User: The target is a GNAT family acetyltransferase from the Terrabacteria group, possibly just one domain of it, and the binder is a 94-residue minibinder.

Target: MDTPIRPLTRAEIVSPAFGPLLWEAASVDADALMHIRDVELPHLEVIGSADDAGDVVGFAAFARHRDHLELHYLAVSETARGAGLGSRLIDAVRAADPPLPLRAETDDDAVDFYRTLGFTVTGAPRDARWPARRRYRCEMPPREASA

Starting binder: PVSPAFLSHFSPATREAIRAGALSAFAPVVERAQRAFEVLVRNGVVPPRPPGASGPAPEPPPRRRLTPEERAAMRELLEDIDELERAFRERRAA

Predicted structure:
């Protein structure tokens, strides 16, 4: 049974089940996990889905800008893989402002996941903190108006 | 005694309360949280020192799934932090 994708409540975001998903989404900032949860996420739109036990099984966190949507975090739990939840999350993010393109940045470890979701991937400047790591810019065009 | 890195995951007020022994009835919760934190540090999931320590940031590990042990430790740590933060708020309100 597909659970709906909707805004997550603060209770869900601070729940213990959310922590592992957030860590997997944040990668290079694992040492800042509580800061992301308690300071950064309150300023982002956070959408996701929860199972019957109330545990979040996937989420996306994004910001709206004048000329694009910016995806900050995206994760799908191991138990929810194979059900298309990642694509449904991306569709829900794009639906927040259909005229805007969706942009993200990622690394070698996650870039194939973004390609599978349908992003166009190009090179991005390296992060000065980790100059040996390649970065990628990921983009989807605006949702098209019907025919 | 609890390390500064462990305490950095708490609000400043709760951190001080733990240091001062003001939450002594919750000592078992603090001990469980410390054990969970040590698992996460040992496995490279969280750093062994508090944020803002001087020196260049180490190269982060490759992006990966947490193992079942790491996931359990993360859930335990977050539950215990939330319990201790709640305990401090309730103590202050009394």
């Amino acid at each position: 049974m597909d659970t709906p994708i909707r805004p997550l409540t603060r209770a869900e975001i601070v729940s213990p089940a959310f922590g592992p998903l957030l860590w997997e989404a944040a990668s290079v900032d694992a040492d800042a996990l509580m800061h992301i949860r308690d300071v950064e996420l309150p300023h982002l739109e956070v959408i996701g889905s929860a199972d019957d036990a109330g545990d979040v099984v996937g989420f996306a966190a994004f910001a709206r800008h004048r000329d694009h949507l910016e995806l900050h975090y995206l994760a799908v739990s191991e138990t929810a893989r194979g059900a298309g939840l990642g694509s449904r999350l991306i569709d829900a993010v794009r639906a927040a402002d259909p005229p805007l393109p969706l942009r993200a940045e990622t690394d070698d470890d996650a870039v194939d996941f973004y390609r599978t979701l349908g992003f166009t991937v190009t090179g991005a400047p390296r992060d000065a903190r980790w100059p040996a790591r390649r970065r990628y810019r990921c983009e989807m065009p605006p949702r098209e108006a019907s025919a | 005694p609890v390390s500064p890195a462990f305490l950095s995951h708490f609000s400043p007020a709760t951190r001080e309360a733990i240091r001062a022994g003001a939450l002594s009835a919750f000592a078992p919760v603090v001990e469980r949280a410390q054990r969970a934190f040590e698992v996460l540090v040992r496995n490279g999931v969280v750093p062994p020192r508090p944020p803002g320590a001087s020196g260049p940031a180490p190269e982060p590990p490759p992006r990966r799934r947490l193992t079942p042990e790491e996931r359990a430790a993360m859930r335990e740590l977050l539950e215990d932090i939330d319990e201790l933060e709640r305990a401090f708020r309730e103590r202050r309100a009394a």

What is the site like?

Expert: It is mostly helices and loops, where the target's nonpolar Pro16, Pro20, Trp23, Leu33 and Met34 lie among acidic residues such as Glu24, Asp38 and Asp107. The binder meets it with a long loop and its fourth helix. All structures and outcomes here are computed, not measured, and real binding may differ.

User: As a first step, would the substitution Leu66Ile hurt how this binder sticks to the target?

Expert: Yes, it's predicted to hurt badly, so the starting design remains the reference, the best so far. In the binder's loop, Leu66 rests against target Pro20 and Trp23, and its backbone hydrogen-bonds to target Glu24. With isoleucine, no reliable complex emerges. Branching next to the backbone may spoil a close fit.

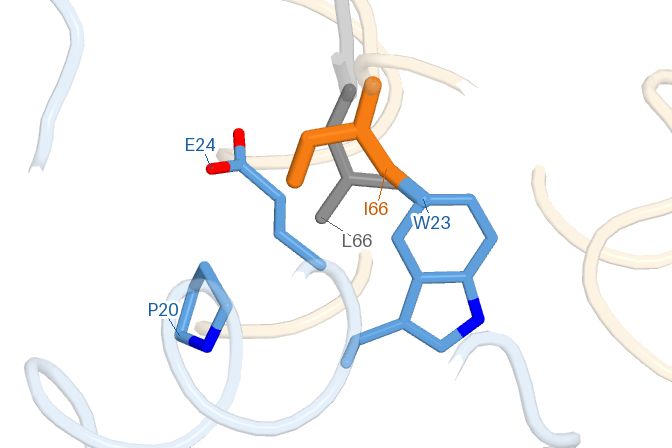
Leu66Ile, with the old side chain gray, the new one orange, and target Pro20, Trp23 and Glu24 blue. Here and below, any dashes link polar atoms that lie close in one sampled model; only those that persist from model to model count as bonds in the text.

User: Do Arg64Val and Arg75Leu together improve complementarity at the interface?

Expert: No, predicted binding worsens greatly. Binder Arg64 in the loop lies against target Trp23, and binder Arg75 in helix 4 against target Pro16 and Ala17. The variant cannot be placed with confidence. Removing two positive charges near an acidic surface may matter, but their effects can't be separated.

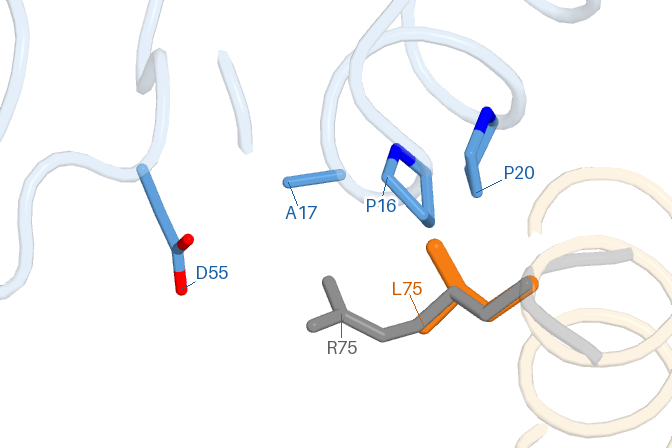
Arg75Leu laid onto the reference pose, near target Pro16, Ala17 and Pro20.

User: Does Val45Pro with Ile81Asn help or hurt?

Expert: It hurts, by prediction. Binder loop position 45 keeps its packing and backbone hydrogen bond with target Trp23, and position 81 in helix 4 still meets target Met34, but binder Arg64 loses touch with that tryptophan. Polar asparagine may suit methionine poorly, though either substitution could be responsible.

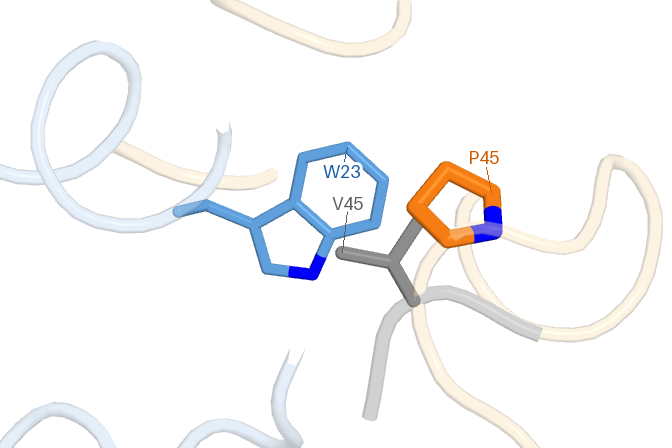
Val45Pro beside target Trp23.

User: If Leu78Arg were adopted, would it be worth keeping?

Expert: No, modelled binding declines steeply. From helix 4, binder Leu78 nestles against target Pro16, Gly19 and Met34, whereas arginine leaves the binder without a convincing placement. A long, charged side chain probably can't settle into that nonpolar patch.

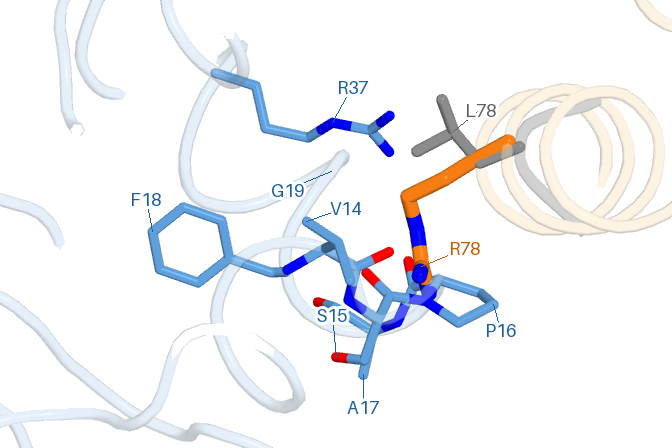
Leu78Arg laid onto the reference pose, near target Pro16, Gly19 and Arg37.

User: Would Ala57Val hurt how the binder sticks?

Expert: No, likely no real effect is the prediction, and the reference stays. In the binder's loop, alanine only grazes target Trp130, while valine sits against it. Other contacts appear, including a salt bridge from binder Glu59 to target Arg133, but they bring no clear benefit.

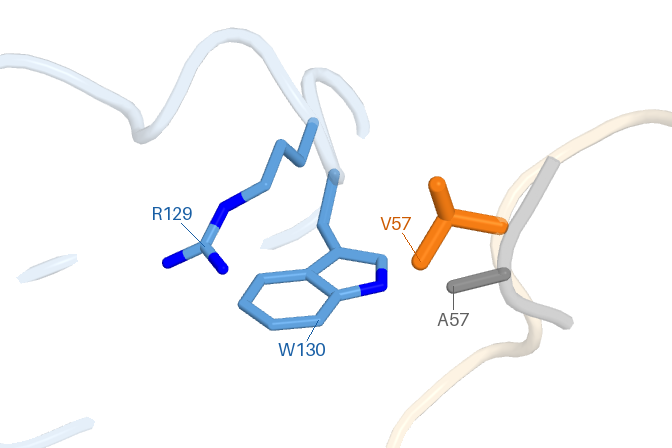
Ala57Val beside target Arg129 and Trp130.

User: Do Ala17Ile and Arg64Pro improve the fit to the target?

Expert: No, expected binding is far worse, with no dependable bound arrangement. Binder Ala17 in helix 2 has no lasting target contact, while binder Arg64 leans on target Trp23. Proline removes a charge and restricts the loop, but isoleucine could also disturb the binder's fold.

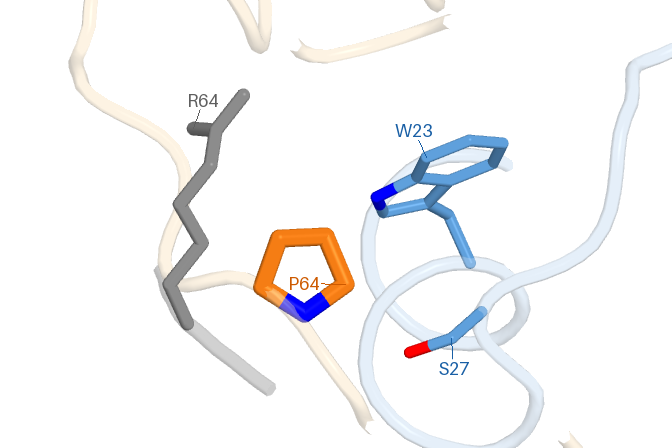
Arg64Pro near target Trp23 and Ser27.

User: Does Glu85Arg help or hurt?

Expert: It's predicted to help, and this becomes the reference. Binder Glu85 in helix 4 makes no consistent contact, whereas arginine reaches target Met34. Its positive charge may also suit nearby target Asp38. The binder's loop adjusts too: Glu59 gains a salt bridge to target Arg133, while Val45 and Pro58 lose backbone hydrogen bonds.

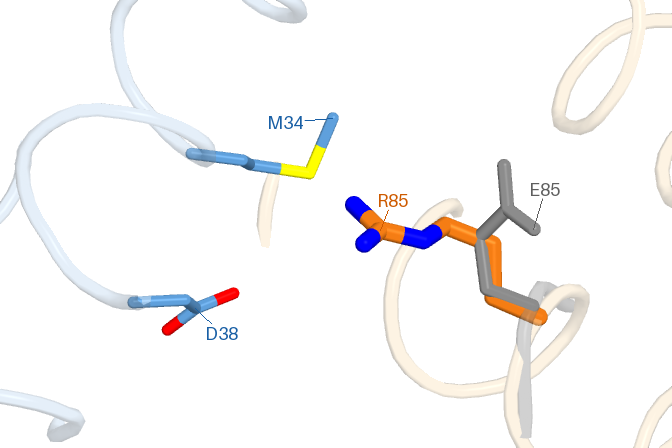
Glu85Arg near target Met34 and Asp38, with the old binder laid onto the new pose.

User: Would Met74Glu be worth keeping on top of that?

Expert: No, computed binding declines sharply. Binder Met74 in helix 4 covers target Pro20 and Trp23, and glutamate yields no trustworthy complex. Burying a charge against those rings probably strips it of water with nothing in return.

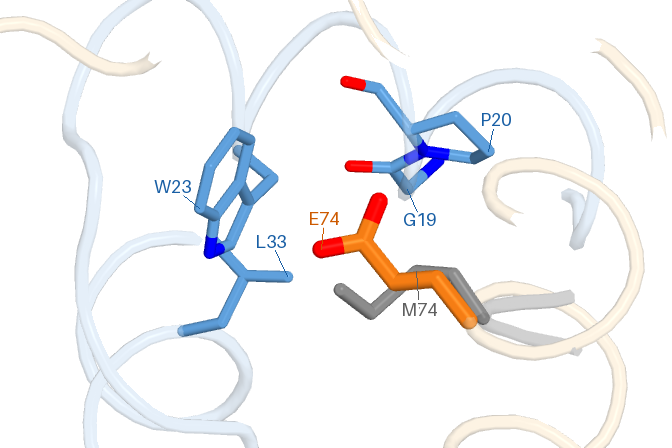
Met74Glu laid onto the reference pose, near target Pro20, Trp23 and Leu33.

User: Would Arg63Lys with Leu78Arg hurt binding?

Expert: Yes, it's predicted to hurt severely, leaving the binder's position uncertain. Binder Arg63 in the loop forms a salt bridge with target Asp107 and hydrogen-bonds to the backbone of target Ala25. Lysine keeps the charge but offers fewer hydrogen bonds. Since Leu78Arg is already very damaging alone, lysine's own effect is unknown.

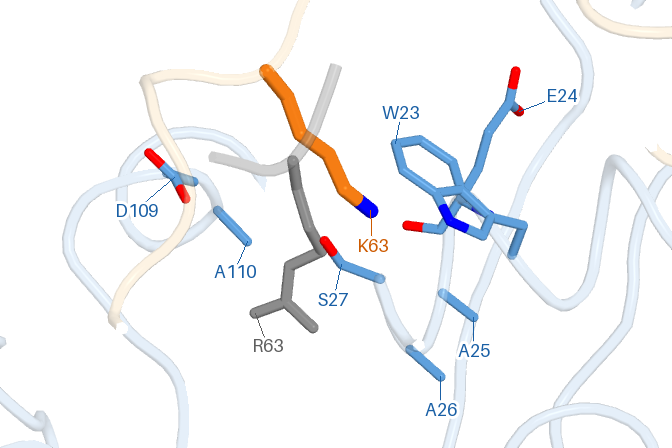
Arg63Lys laid onto the reference pose, near target Glu24, Ala25 and Asp109.

User: Do Glu59Lys and Arg71Tyr improve complementarity?

Expert: No, modelled binding worsens. Two salt bridges disappear, from binder loop residue Glu59 to target Arg133 and from Arg71 in helix 4 to target Glu24. Tyrosine still touches target Pro20 and adds a hydrogen bond to the backbone of target Ala17, but binder Pro60 and Arg63 each lose a backbone hydrogen bond. Neither substitution can be singled out.

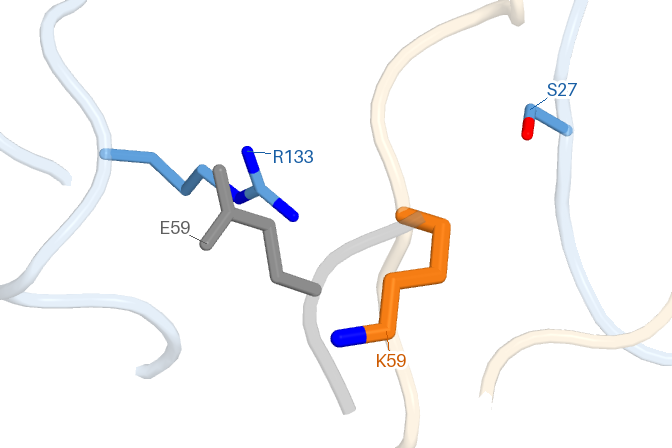
Glu59Lys near target Ser27 and Arg133, with the old binder laid onto the new pose.

User: Does Arg64Phe with Leu78Met help or hurt?

Expert: It hurts, in the prediction. Phenylalanine lies against target Trp23, which binder Arg64 only brushes in this reference. Methionine keeps leucine's contacts with target Gly19 and Leu33 but drops Ala30 and Met34, and binder Glu59 loses its salt bridge. Those losses may outweigh the aromatic contact.

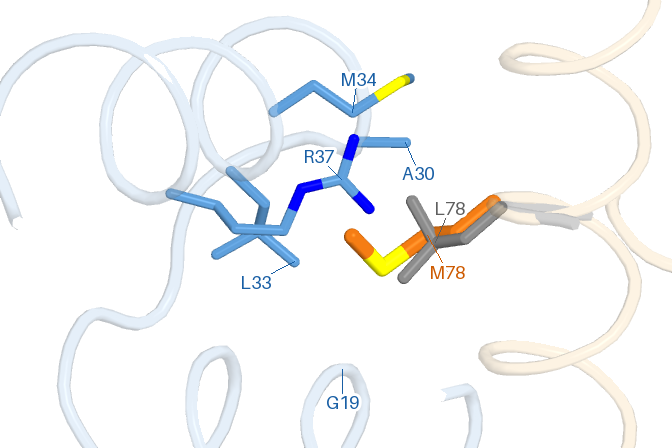
Leu78Met among target Gly19, Ala30, Leu33 and Met34.

User: If Met74Lys were adopted, would it be worth keeping?

Expert: No, expected binding falls a long way. Where methionine fits against target Pro20 and Trp23, lysine gives no well-defined complex. Both charges fare badly at this binder position, suggesting that it needs a nonpolar side chain.

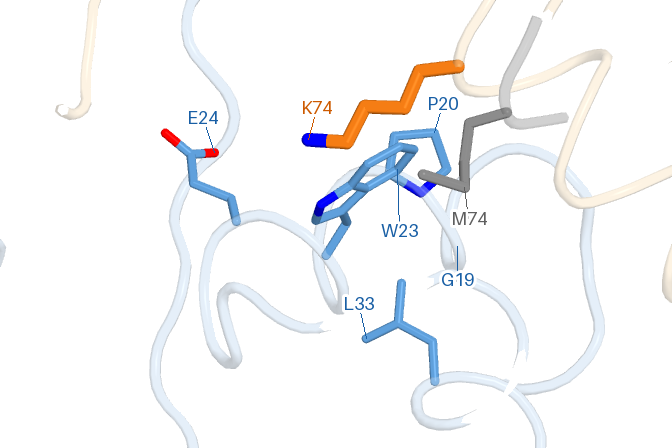
Met74Lys near target Pro20, Trp23 and Glu24.

User: Would Arg64Glu hurt how the binder sticks?

Expert: Yes, it's predicted to hurt a great deal, and no credible pose remains. Binder Arg64 only skims target Trp23 and Glu24, so direct contacts don't explain this. Repulsion from the acidic surface might. Every variant that loses this positive charge fares worse, although only this one changes the position alone.

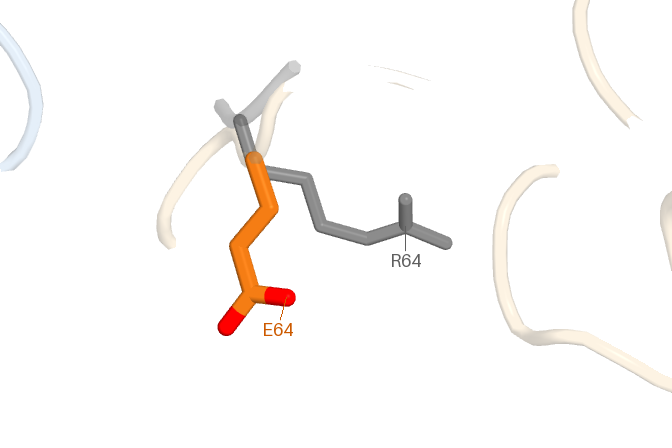
Arg64Glu laid onto the reference pose, with no target residue close enough to draw.

User: Does Glu59Gln improve complementarity?

Expert: No, computed binding is essentially unchanged, so the reference stands. Glutamine gives up the salt bridge to target Arg133 and most contact with target Trp130. New salt bridges, from binder Arg49 to target Asp29 and binder Arg85 to target Asp38, may compensate.

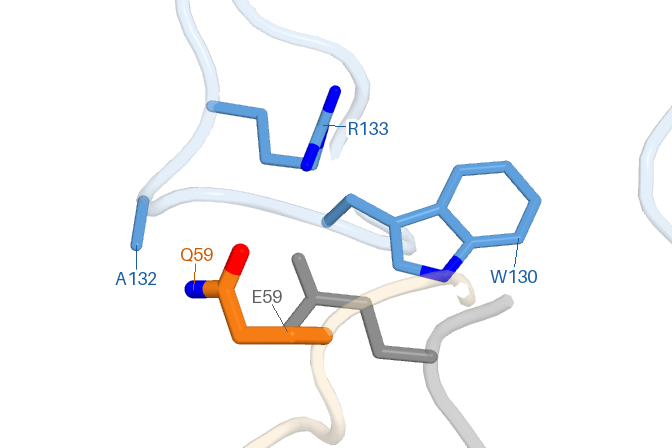
Glu59Gln near target Trp130 and Arg133.

User: Does Val46Phe with Arg65Gln help or hurt?

Expert: It helps, by prediction, and both carry forward into the reference. Binder loop residue Val46 has no stable contact, whereas phenylalanine spreads over target Val28, Asp29 and Ala30. Further along that loop, glutamine gives up salt bridges to target Glu24 and Glu78, but hydrogen-bonds to the latter's backbone and removes a positive charge near target Arg81. Binder Val45 also regains its hydrogen bond to target Trp23. The gain belongs to the pair.

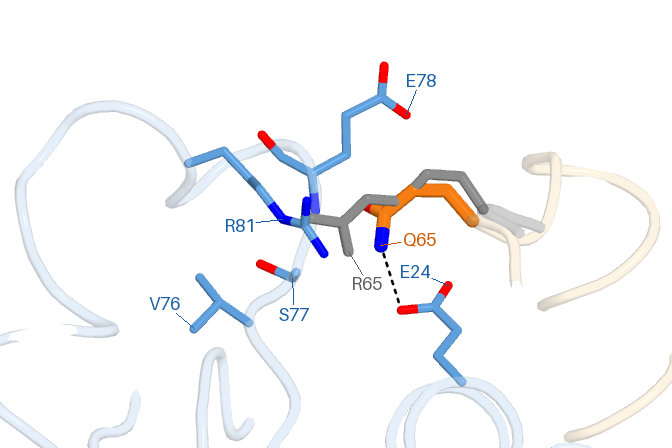
Arg65Gln near target Glu24, Glu78 and Arg81.

User: If Gln65Arg and Ile81Met were adopted, would they be worth keeping?

Expert: Not especially; predicted binding barely changes, and neither is kept. Arginine recovers the salt bridge to target Glu24 along with the like charge near target Arg81, and methionine meets target Met34 as isoleucine does. This hints that binder Phe46 matters more in the previous step, though Ile81Met clouds the comparison.

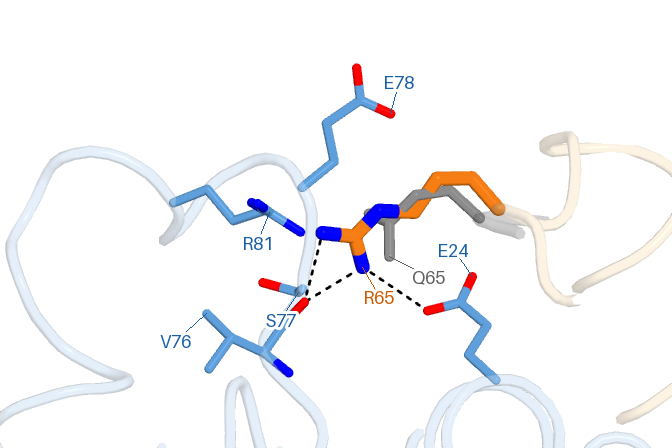
Gln65Arg near target Glu24, Val76, Glu78 and Arg81.

User: Would Leu66Met with Arg75Lys hurt binding?

Expert: No, little real effect is expected, and the reference holds. Methionine preserves leucine's contacts with target Pro20, Trp23 and Glu24. Lysine stays against target Pro16 and Ala17 and also reaches Pro20. Like leucine, methionine has no branch next to the backbone, which may be why it fits where isoleucine doesn't.

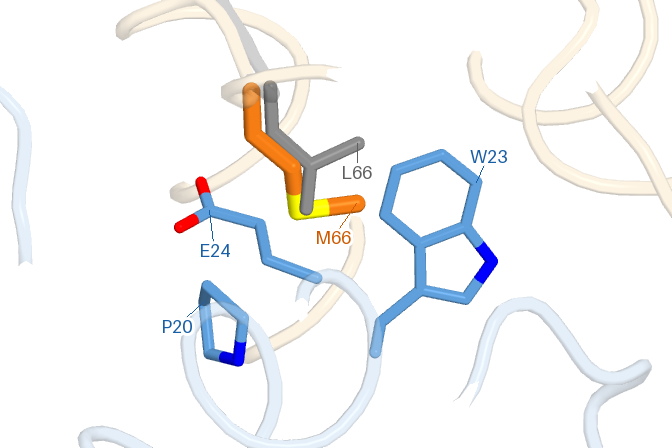
Leu66Met beside target Pro20, Trp23 and Glu24.

User: Which design is best overall?

Expert: The one carrying Val46Phe, Arg65Gln and Glu85Arg. It is predicted to bind far better than the start, with a confidently modelled interface.

Final binder: PVSPAFLSHFSPATREAIRAGALSAFAPVVERAQRAFEVLVRNGVFPPRPPGASGPAPEPPPRRQLTPEERAAMRELLEDIDELRRAFRERRAA

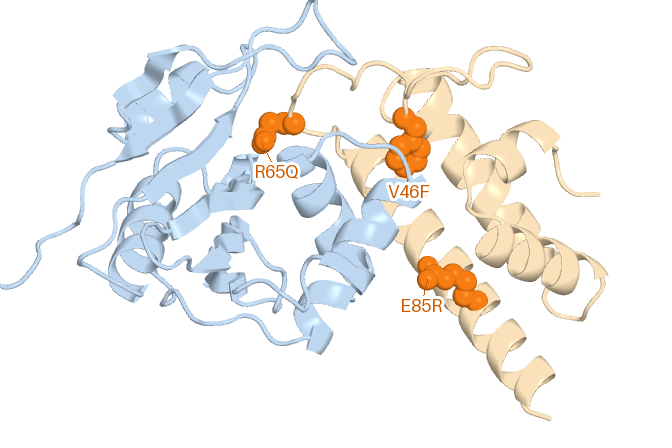
The final complex, with the target pale blue, the binder pale orange and the side chains that differ from the start as orange spheres.

User: So what does this target want from a binder?

Expert: The predictions favor a nonpolar core, with binder Leu66, Met74 and Leu78 covering target Gly19, Pro20, Trp23, Leu33 and Met34. Methionine appears tolerated at binder positions 66 and 81. Around that core they favor arginine at binder positions 64 and 85, and Phe46 together with Gln65. The best design also retains binder Arg63 paired with target Asp107, and binder Arg71 against target Pro20, though neither is tested alone.

They disfavor either charge at binder position 74, arginine at 78, isoleucine at 66 and glutamate at 64. Extra contacts alone don't promise a gain, and some salt bridges, such as that of binder Glu59, appear dispensable.